The target is a CpXC domain-containing protein from Eubacteriales.

Target sequence: MCKNCGQIHFYDRFRSTLQYSHEISKIRGLVDCGDMVVESGTIPLEEVRGEIRGYFRHEVRCTICGQRFAVWLDTSDGSGGLSPLN

Starting antibody Fv, numbered sequentially along each chain: VH: QVQLVQSGGEVKKPGASVKVSCKASGYGATLLGISWVRQAPGQGLEWMGWIDADSGDTNYEQKFQGRVTMTTDTSTGTAYMELRSLTSDDTAVYYCARIPIRDDGSPVRLGMFVWGQGTTVTVSS VL: DIQLTQSPDSLAVSLGERATINCKSSQSLFDSDLGKNLLAWYQQKPGQPPKLLIYWASTRKSGVPDRFSGSGSGTDFTLTISSLQAEDVAVYYCQQLYSDLYTFGGGTKVDIK

Backbone model:
């Protein structure tokens, strides 16, 4: 795993919306500096802020090694996660 | 959240040298690759070269070959650009800009996402 | 050596109207392995460093308003601002990243008419 990807922790479920917010903020920082790019998202990544309510999913790619990730949260049932994609 | 903070402005005489610093700070702050770009008063952007922070490998634009030295100090997260034998034509704002670079030293050819604030160098008699 | 020619050098556009900026390369910027044109667009306001708007000719950087769009391929590229806002008054630069010498265009100044 490249140095960039080593910052990413995987989750089968977030324990809180705060944990999700922390991880999405980390990803936003990587996207802002060009170390990741957003490939798809339910809303623009920069709009995930304030009260976290609803369904969010973003797929991102590391620009250094090409590894893809999904990060998502559904506040209606508390499901969510962060995982690698092929 | 990555920021590049450059050293302060300088006034130099012809024939002198200048060394501008560029420090990475903030969340996930690694240098990776640093380009240097200058802009003379009222003029456009001029790319000078770049350095790979891990290997120290450089690629300079031909105009600056022999007059410029780019270095990094990875322990402090700082890049440096030294320009020697200054003339009044070197009066400009000097920017550093961060570039993602793969382990093999090839740049990720997207663009320059993060820029320093600029350092004004004035060369006058 | 790849040279980029921007046109016009300056333009004045009424608030809310479309601004169109052209960039022409002396060589094709298309990378067949990536399937991408290696051209970026920047905005620079007085006293500030440039800000990246568009990469790969047409991909908007995250957070850039959708009124900014890039198009073109090969040697001919366009930056379009679909509805000019007051905060869009700036100088715009194209840049090629195809060669190892990352050449910039000469810039286009955009003003409110």
């Amino acid at each position: 795993m490249c140095k960039n990807c080593g910052q990413i922790h995987f989750y089968d479920r977030f324990r809180s919306t705060l944990q999700y917010s922390h991880e999405i903020s980390k990803i936003r920082g990587l996207v802002d500096c060009g170390d990741m790019v957003v490939e798809s998202g339910t809303i623009p990544l920069e709009e995930v802020r304030g009260e976290i309510r609803g369904y969010f999913r973003h797929e991102v790619r590391c620009t250094i090694c090409g590894q893809r990730f999904a990060v998502w949260l559904d506040t209606s049932d508390g499901s969510g996660g962060l995982s690698p994609l092929n | 959240q990555v920021q590049l903070v450059q050293s302060g402005g300088e006034v130099k005489k012809p024939g002198a040298s200048v060394k501008v610093s560029c420090k990475a700070s903030g969340y996930g702050a690694t240098l990776l690759g640093i380009s240097w770009v200058r802009q003379a008063p009222g003029q456009g952007l001029e790319w000078m070269g770049w350095i790979d922070a891990d290997s120290g490998d450089t690629n300079y634009e031909q105009k600056f070959q022999g007059r410029v030295t780019m270095t990094t100090d990875t322990s402090t997260g700082t890049a440096y650009m030294e320009l020697r034998s200054l003339t009044s034509d070197d009066t400009a704002v000097y920017y550093c800009a961060r570039i993602p670079i793969r382990d093999d030293g090839s740049p990720v050819r997207l663009g320059m996402f993060v820029w320093g604030q600029g350092t004004t160098v004035t060369v006058s008699s | 050596d790849i040279q980029l020619t921007q046109s016009p050098d300056s333009l004045a556009v009424s608030l809310g109207e479309r601004a169109t900026i052209n960039c022409k390369s002396s060589q094709s910027l298309f990378d067949s392995d990536l399937g991408k044109n290696l051209l970026a667009w920047y905005q620079q306001k007085p006293g500030q460093p440039p800000k990246l708007l568009i990469y790969w000719a047409s991909t908007r950087k995250s957070g850039v308003p959708d009124r900014f769009s890039g198009s073109g391929s090969g040697t001919d590229f366009t930056l379009t601002i679909s509805s000019l806002q007051a905060e869009d008054v700036a100088v715009y630069y194209c840049q090629q990243l195809y060669s190892d010498l990352y050449t910039f265009g000469g810039g286009t100044k955009v003003d409110i008419k």

All structures and effects on binding here are computed estimates, untested by experiment.

## Round 1

Heavy-chain I101L and R102V alter neighbors in CDR-H3. I101 grazes target I64, and R102 grazes target T63 and I64. Does this version improve predicted binding over the incumbent, the best design so far?

Result: No, predicted binding declines sharply.

The variant has no reliably modeled position on the target. Such faint original contacts do not explain so large a loss.

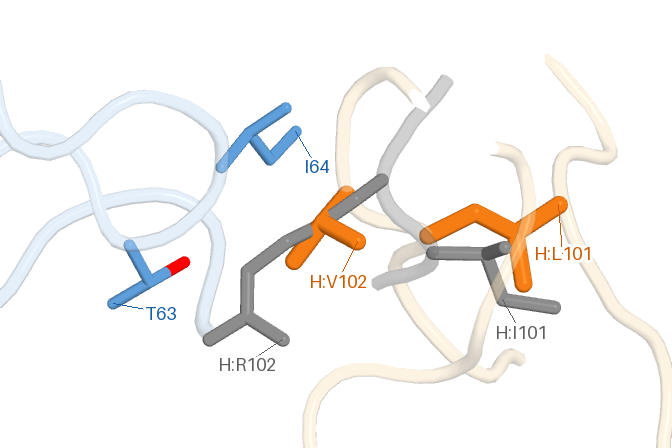
Heavy-chain R102V and I101L beside target T63 and I64, with old side chains gray, new ones orange and target residues blue. The close-ups each come from a single predicted structure, whose polar contacts are dashed; the text counts only contacts that most of the models share.

## Round 2

Heavy-chain D54, in CDR-H2, forms a salt bridge with target K3, and heavy-chain R98, in CDR-H3, forms one with target D35. Do D54N and R98Y weaken or strengthen the association?

Result: They are predicted to weaken it greatly.

No dependable complex emerges. Both replacements are uncharged, so the loss of two charge pairs is a plausible cause.

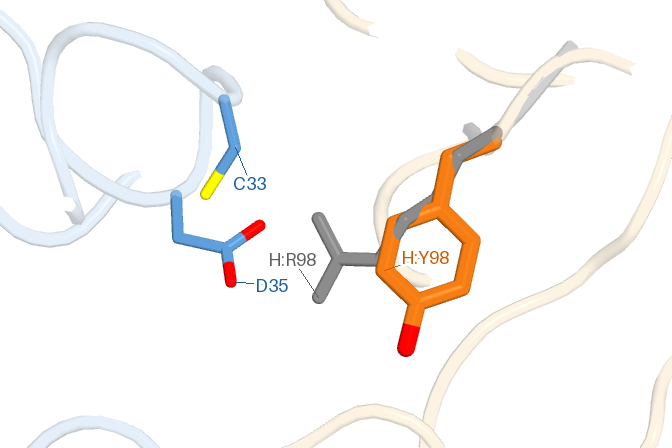
Heavy-chain R98Y near target C33 and D35, with the variant laid onto the incumbent's pose.

## Round 3

Heavy-chain L110, in CDR-H3, rests against target T63, while light-chain S62, in CDR-L2, hydrogen-bonds to target E46. What is the impact of heavy-chain L110Q and light-chain S62K?

Result: Computed binding strength decreases steeply.

The binder's placement becomes uncertain. Glutamine makes a nonpolar contact polar, and lysine may fit poorly despite the acidic residue nearby. Either could be responsible.

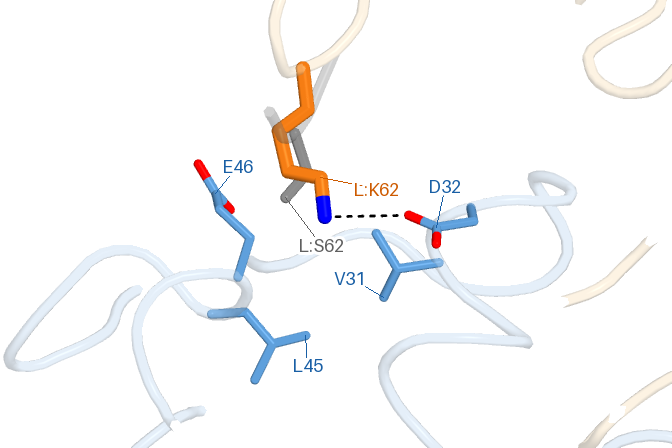
Light-chain S62K with target V31, D32, L45 and E46.

## Round 4

Heavy-chain D103, in CDR-H3, has no steady target contact, and light-chain framework residue Y55 lies against target V37. With heavy-chain D103V and light-chain Y55F, how would affinity compare?

Result: Predicted affinity is higher, and this becomes the incumbent.

V103 makes a backbone-to-backbone hydrogen bond with target I64 and packs against target I64 and C65. F55 still meets target V37, while heavy-chain V2 and Y27 lose their contacts with target C33 and K26. Valine probably suits this nonpolar loop better than a charged aspartate, though the two edits share the credit.

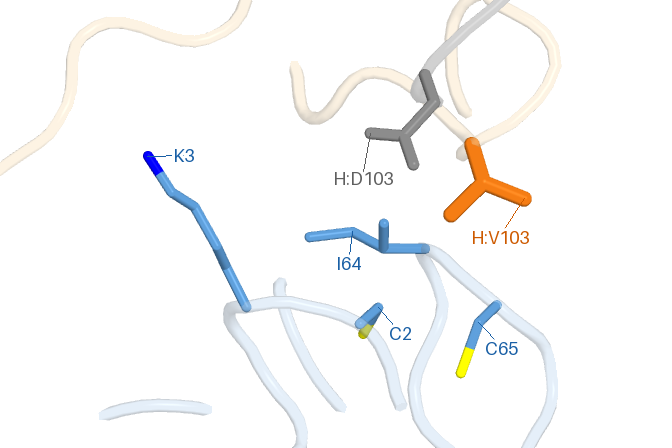
Heavy-chain D103V with target C2, K3, I64 and C65.

## Round 5

Heavy-chain I101V and R102H revisit the residues that skim the target's T63–I64 loop. Are they likely to reinforce the interaction?

Result: No, the prediction leaves it about as is, and the incumbent stays.

V101 still only brushes target I64, while H102 packs against it. That extra contact brings no evident benefit.

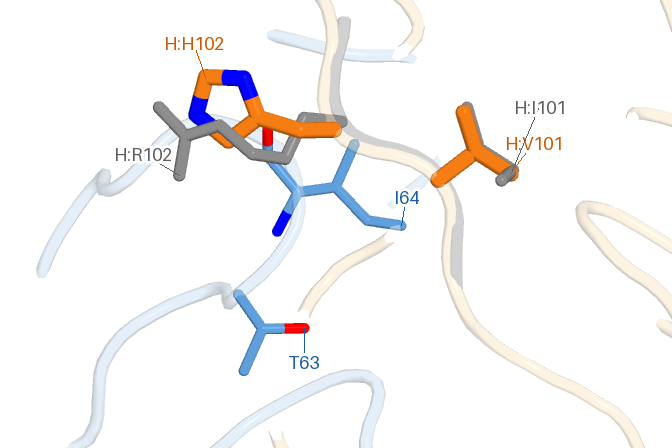
Heavy-chain R102H and I101V beside target T63 and I64.

## Round 6

Heavy-chain R98 pairs with target D35, and heavy-chain V114, also in CDR-H3, sits against target C33. Does the version with R98E and V114Y bind better?

Result: No, modeled binding is far weaker.

No trustworthy pose is found. Glutamate would face another negative charge at target D35, and tyrosine may be too bulky against the helix carrying target C33.

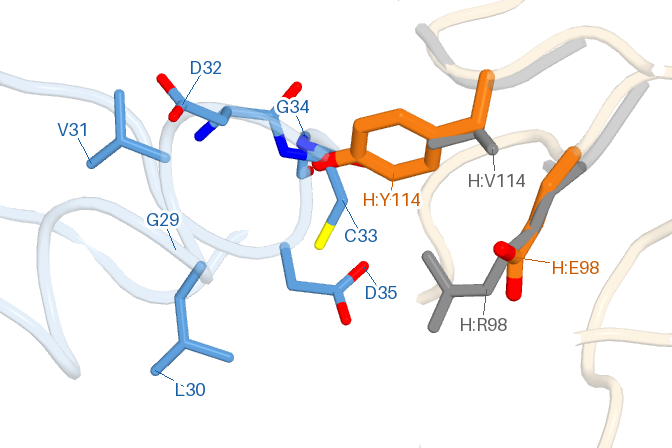
Heavy-chain V114Y and R98E near target G29 through D35, with the variant laid onto the incumbent's pose.

## Round 7

Heavy-chain L110 touches target T63, heavy-chain F113 in CDR-H3 covers target C33 and G34, and light-chain F55 touches target V37. Do heavy-chain L110E and F113K, with light-chain F55I, weaken or strengthen the association?

Result: They weaken it severely in the prediction.

The complex cannot be modeled with confidence. Two hydrophobic side chains become charged and two aromatic rings disappear, which probably disrupts packing at several points.

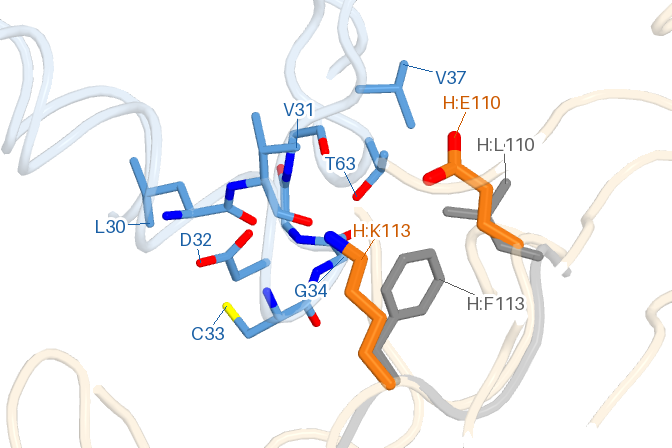
Heavy-chain F113K and L110E near target L30 through V37 and T63, with the variant laid onto the incumbent's pose.

## Round 8

Heavy-chain P100, in CDR-H3, lightly touches target C33, G34, D35, T63 and I64. Light-chain S62 hydrogen-bonds to target E46. How do heavy-chain P100G and light-chain S62M affect binding strength?

Result: Predicted strength increases greatly, making this the incumbent.

M62 nestles against target R28, V31, D32, L45 and E46, while G100 only grazes target I64. Light-chain K61 gains a salt bridge with target D32, light-chain W56 reaches target V37, and heavy-chain V2 regains target C33.

Methionine's long, flexible, uncharged side chain appears to fill a space between two helical segments that serine cannot. Glycine may also let CDR-H3 settle differently, so neither edit alone can claim the gain.

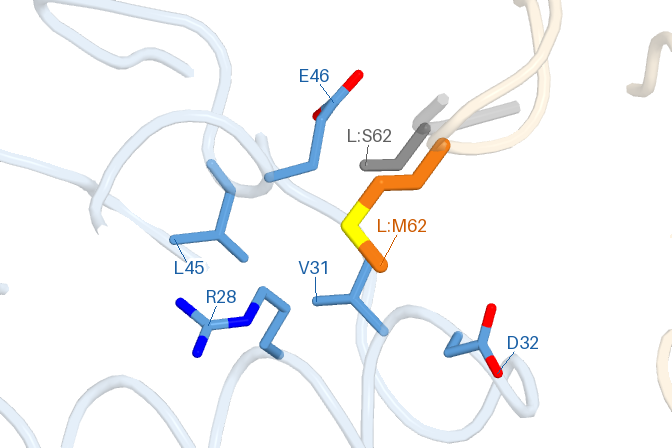
Light-chain S62M among target R28, V31, D32, L45 and E46.

## Round 9

Heavy-chain F113 lies over target C33 and G34, and light-chain M62 sits between the target's helical segments. How would affinity compare with heavy-chain F113Y and light-chain M62K?

Result: Expected affinity is much lower.

There is no convincing bound arrangement. Lysine would bring a charge near target V31, L45 and the positive R28, while tyrosine's added hydroxyl may lack room.

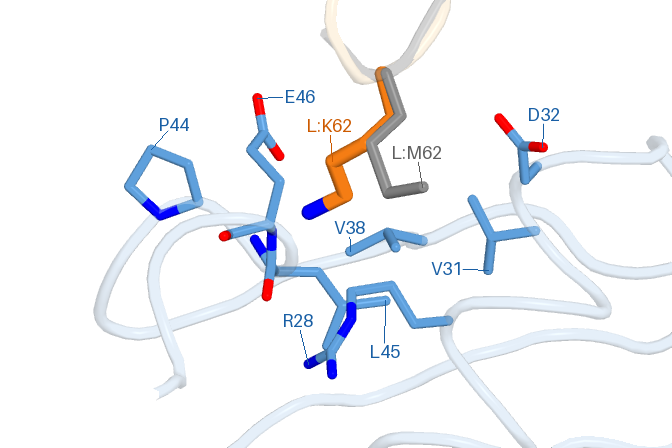
Light-chain M62K near target R28, V31, D32, V38, P44, L45 and E46, with the variant laid onto the incumbent's pose.

## Round 10

Heavy-chain V108, in CDR-H3, contacts target T63, and light-chain F55 contacts target V37. Are heavy-chain V108I and light-chain F55Y likely to reinforce the interaction?

Result: No, they are predicted to undermine it.

I108 touches both target T63 and I64, heavy-chain L32 now packs against target I64, and Y55 keeps target V37. These contacts do not explain the decline. Restoring the hydroxyl at light-chain 55 may carry a cost, which would fit round 4.

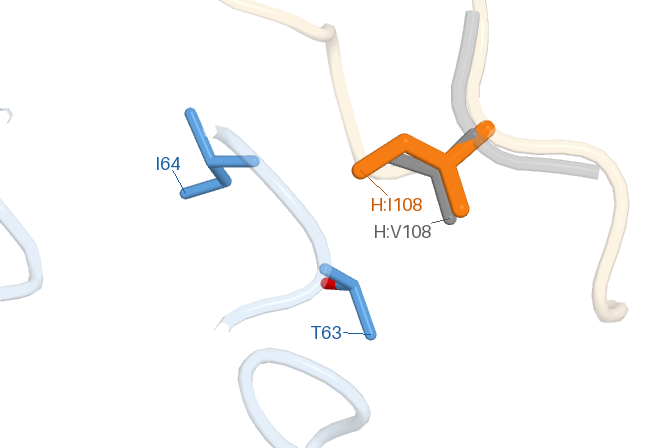
Heavy-chain V108I beside target T63 and I64.

## Round 11

Heavy-chain R102 skims target T63 and I64, while light-chain K61, in CDR-L2, forms a salt bridge with target D32. Do heavy-chain R102S and light-chain K61H improve binding?

Result: No, computed binding declines.

S102 only brushes target I64. H61 packs against target D32 and hydrogen-bonds to its backbone, but the salt bridge is gone. Histidine, shorter and mostly neutral, probably cannot replace lysine's charge pairing.

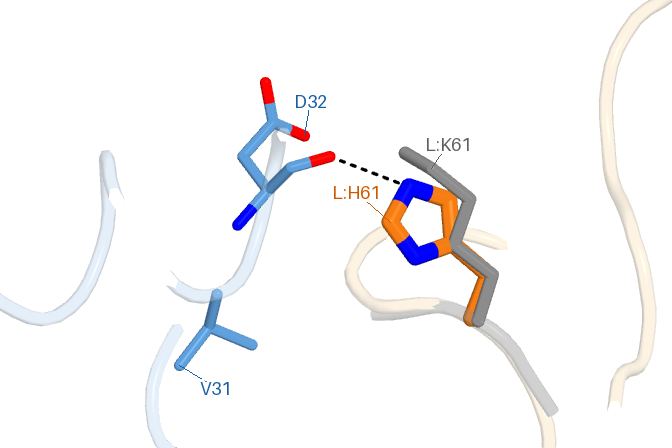
Light-chain K61H with target V31 and D32.

## Round 12

Heavy-chain R102 and L110 sit by target T63, and light-chain M62 contacts the patch around target V31 and L45. Do heavy-chain R102P and L110V, with light-chain M62R, weaken or strengthen the association?

Result: The modeled association is far weaker.

The binder finds no reliable position. Arginine echoes the lysines at light-chain 62, suggesting that positive charge is unwelcome there. Proline could also distort CDR-H3, and valine has less reach than leucine.

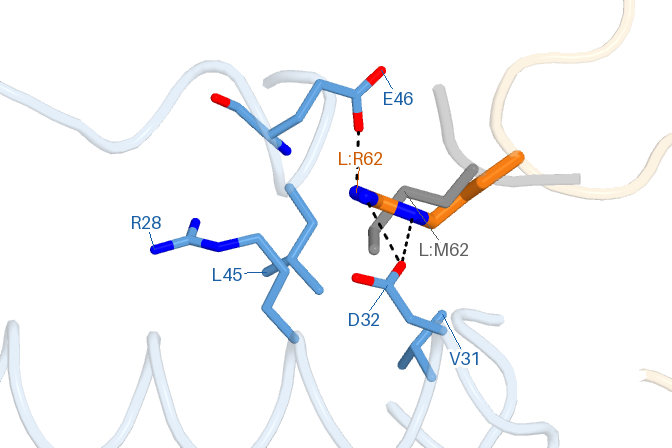
Light-chain M62R with target R28, V31, D32, L45 and E46.

## Round 13

Heavy-chain L32, in CDR-H1, grazes target D35 and I64, and heavy-chain L110 rests on target T63. Light-chain Y102, in CDR-L3, has no steady target contact. What is the impact of heavy-chain L32G and L110M with light-chain Y102W?

Result: Predicted binding strength increases, giving a new incumbent.

M110 keeps target T63, and neither G32 nor W102 touches the target steadily. The new contacts lie elsewhere in CDR-H1: heavy-chain A29 meets target K3 and Q7, and heavy-chain T30 meets target K3. Removing leucine's bulk may let that loop shift, though the three edits cannot be separated.

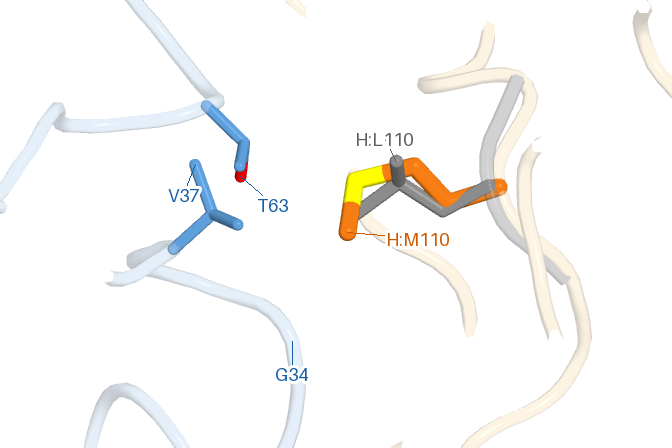
Heavy-chain L110M near target G34, V37 and T63.

## Round 14

Heavy-chain R98 holds its salt bridge with target D35, and heavy-chain R102 lightly touches target T63 and I64. How would affinity compare with R98H and R102M?

Result: Predicted affinity is lower than the incumbent's.

H98 hydrogen-bonds to target D35 and packs against target C33, while M102 stays as peripheral as arginine. Heavy-chain A29 loses target K3 and Q7. As in round 11, a hydrogen bond from histidine seems a poor substitute for a salt bridge.

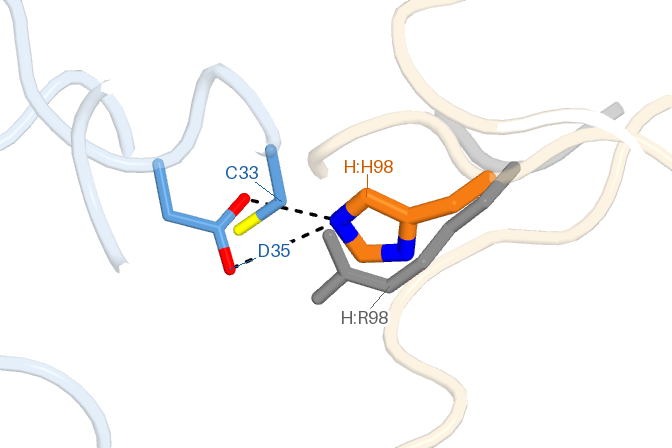
Heavy-chain R98H with target C33 and D35.

## Round 15

Heavy-chain R102 borders target T63 and I64, and light-chain M62 lies against target R28, V31, D32, L45 and E46. Are heavy-chain R102H and light-chain M62S likely to reinforce the interaction?

Result: No, the model suggests they undermine it.

H102 hydrogen-bonds to the backbone of target T63. S62 recovers its hydrogen bond to target E46, but methionine's broad packing disappears, as does the salt bridge from light-chain K61 to target D32. Since R102H was tolerated in round 5, losing methionine is the likelier cause.

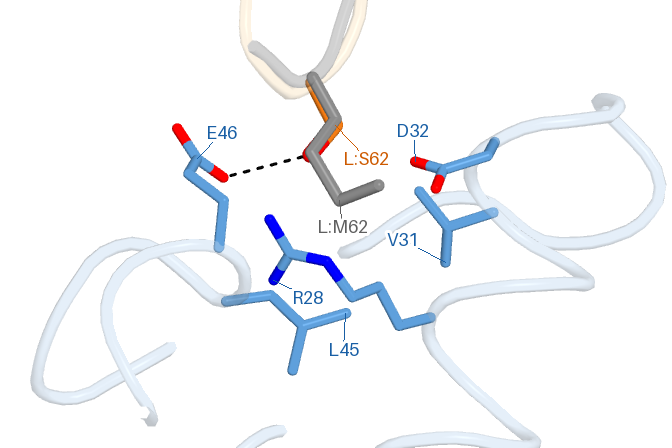
Light-chain M62S among target R28, V31, D32, L45 and E46.

## Round 16

Heavy-chain G28, in CDR-H1, brushes target Q7. Heavy-chain V103 bonds to the backbone of target I64 and packs against target I64 and C65. Do G28S and V103T improve binding?

Result: No, predicted binding is on a par, and the incumbent stays.

S28 gains a hydrogen bond to target Q7 as heavy-chain A29 loses touch with it. T103 preserves valine's contacts, probably because it has nearly the same branched shape.

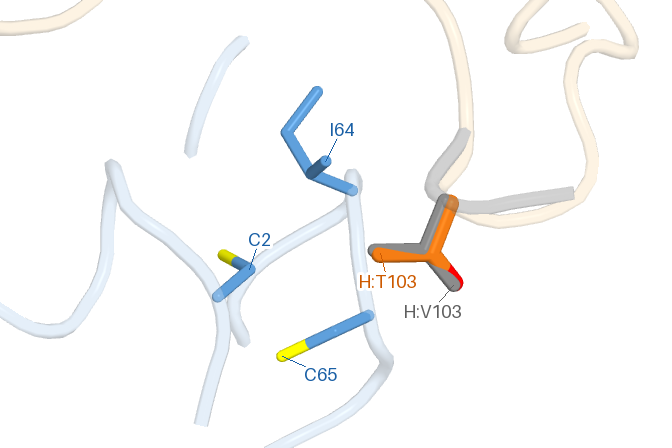
Heavy-chain V103T with target C2, I64 and C65.

## Round 17

Heavy-chain G28 sits near target Q7, heavy-chain V103 against target I64 and C65, and heavy-chain F113 over target C33 and G34. Do G28E, V103F and F113N weaken or strengthen the association?

Result: They are expected to weaken it greatly.

F103 touches target C2 instead and loses the backbone hydrogen bond, suggesting that the ring is too large for valine's place. N113 keeps only target C33, and E28 merely grazes target Q7. Heavy-chain M110 picks up target G34, but heavy-chain A29 and T30 lose their contacts.

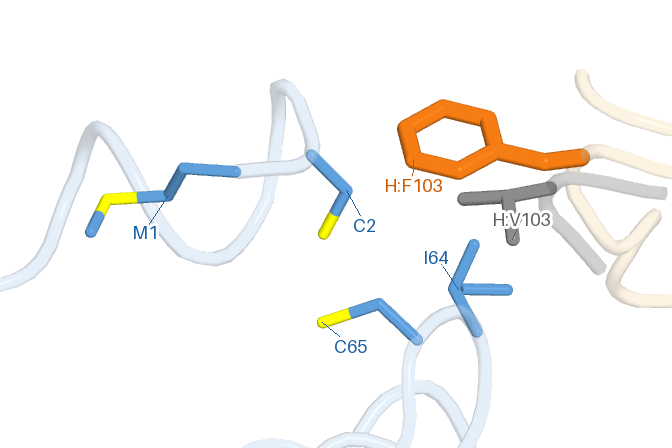
Heavy-chain V103F with target M1, C2, I64 and C65.

## The final design

The best design comes from round 13. It carries heavy-chain L32G, P100G, D103V and L110M, plus light-chain Y55F, S62M and Y102W. Its interface is modeled with confidence, and it is predicted to bind far better than the start.

Final sequence: VH: QVQLVQSGGEVKKPGASVKVSCKASGYGATLGGISWVRQAPGQGLEWMGWIDADSGDTNYEQKFQGRVTMTTDTSTGTAYMELRSLTSDDTAVYYCARIGIRVDGSPVRMGMFVWGQGTTVTVSS VL: DIQLTQSPDSLAVSLGERATINCKSSQSLFDSDLGKNLLAWYQQKPGQPPKLLIFWASTRKMGVPDRFSGSGSGTDFTLTISSLQAEDVAVYYCQQLYSDLWTFGGGTKVDIK

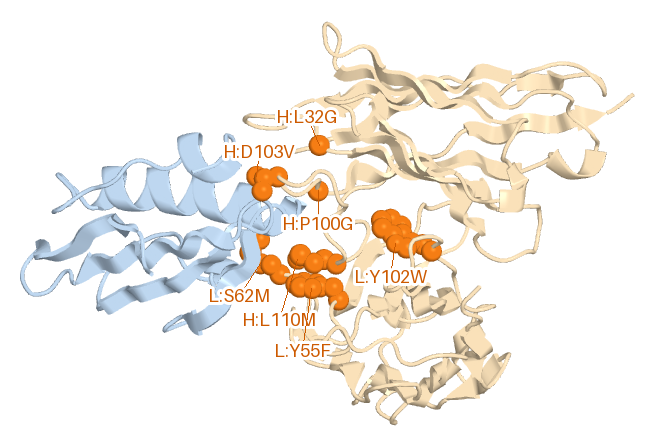
The final complex, with the target pale blue, the binder pale orange and side chains that differ from the start as orange spheres.

## What this target wants

Every round combined edits, so these preferences are inferences. The predictions favor long, positive side chains facing the target's aspartates: heavy-chain R98 for D35 and light-chain K61 for D32. Nearby, they favor hydrophobic cover, with heavy-chain V2, F113 and V114 on target C33, and light-chain F55 and W56 on target V37. Light-chain 62 does best with methionine, tucked against target V31, L45 and their neighbors.

Along the target's T63–C65 loop, the predictions favor a small branched residue, valine or threonine, at heavy-chain 103, where the backbones hydrogen-bond. Valine at heavy-chain 108 and methionine or leucine at heavy-chain 110 cover target T63. The glycines at heavy-chain 32 and 100 arrive with improvements but contribute little direct contact, while heavy-chain A29 and T30 extend the interface to target K3.

The predictions argue against giving up either aspartate's salt bridge, placing lysine or arginine at light-chain 62, putting a large ring at heavy-chain 103, or using polar replacements at heavy-chain 110 and 113.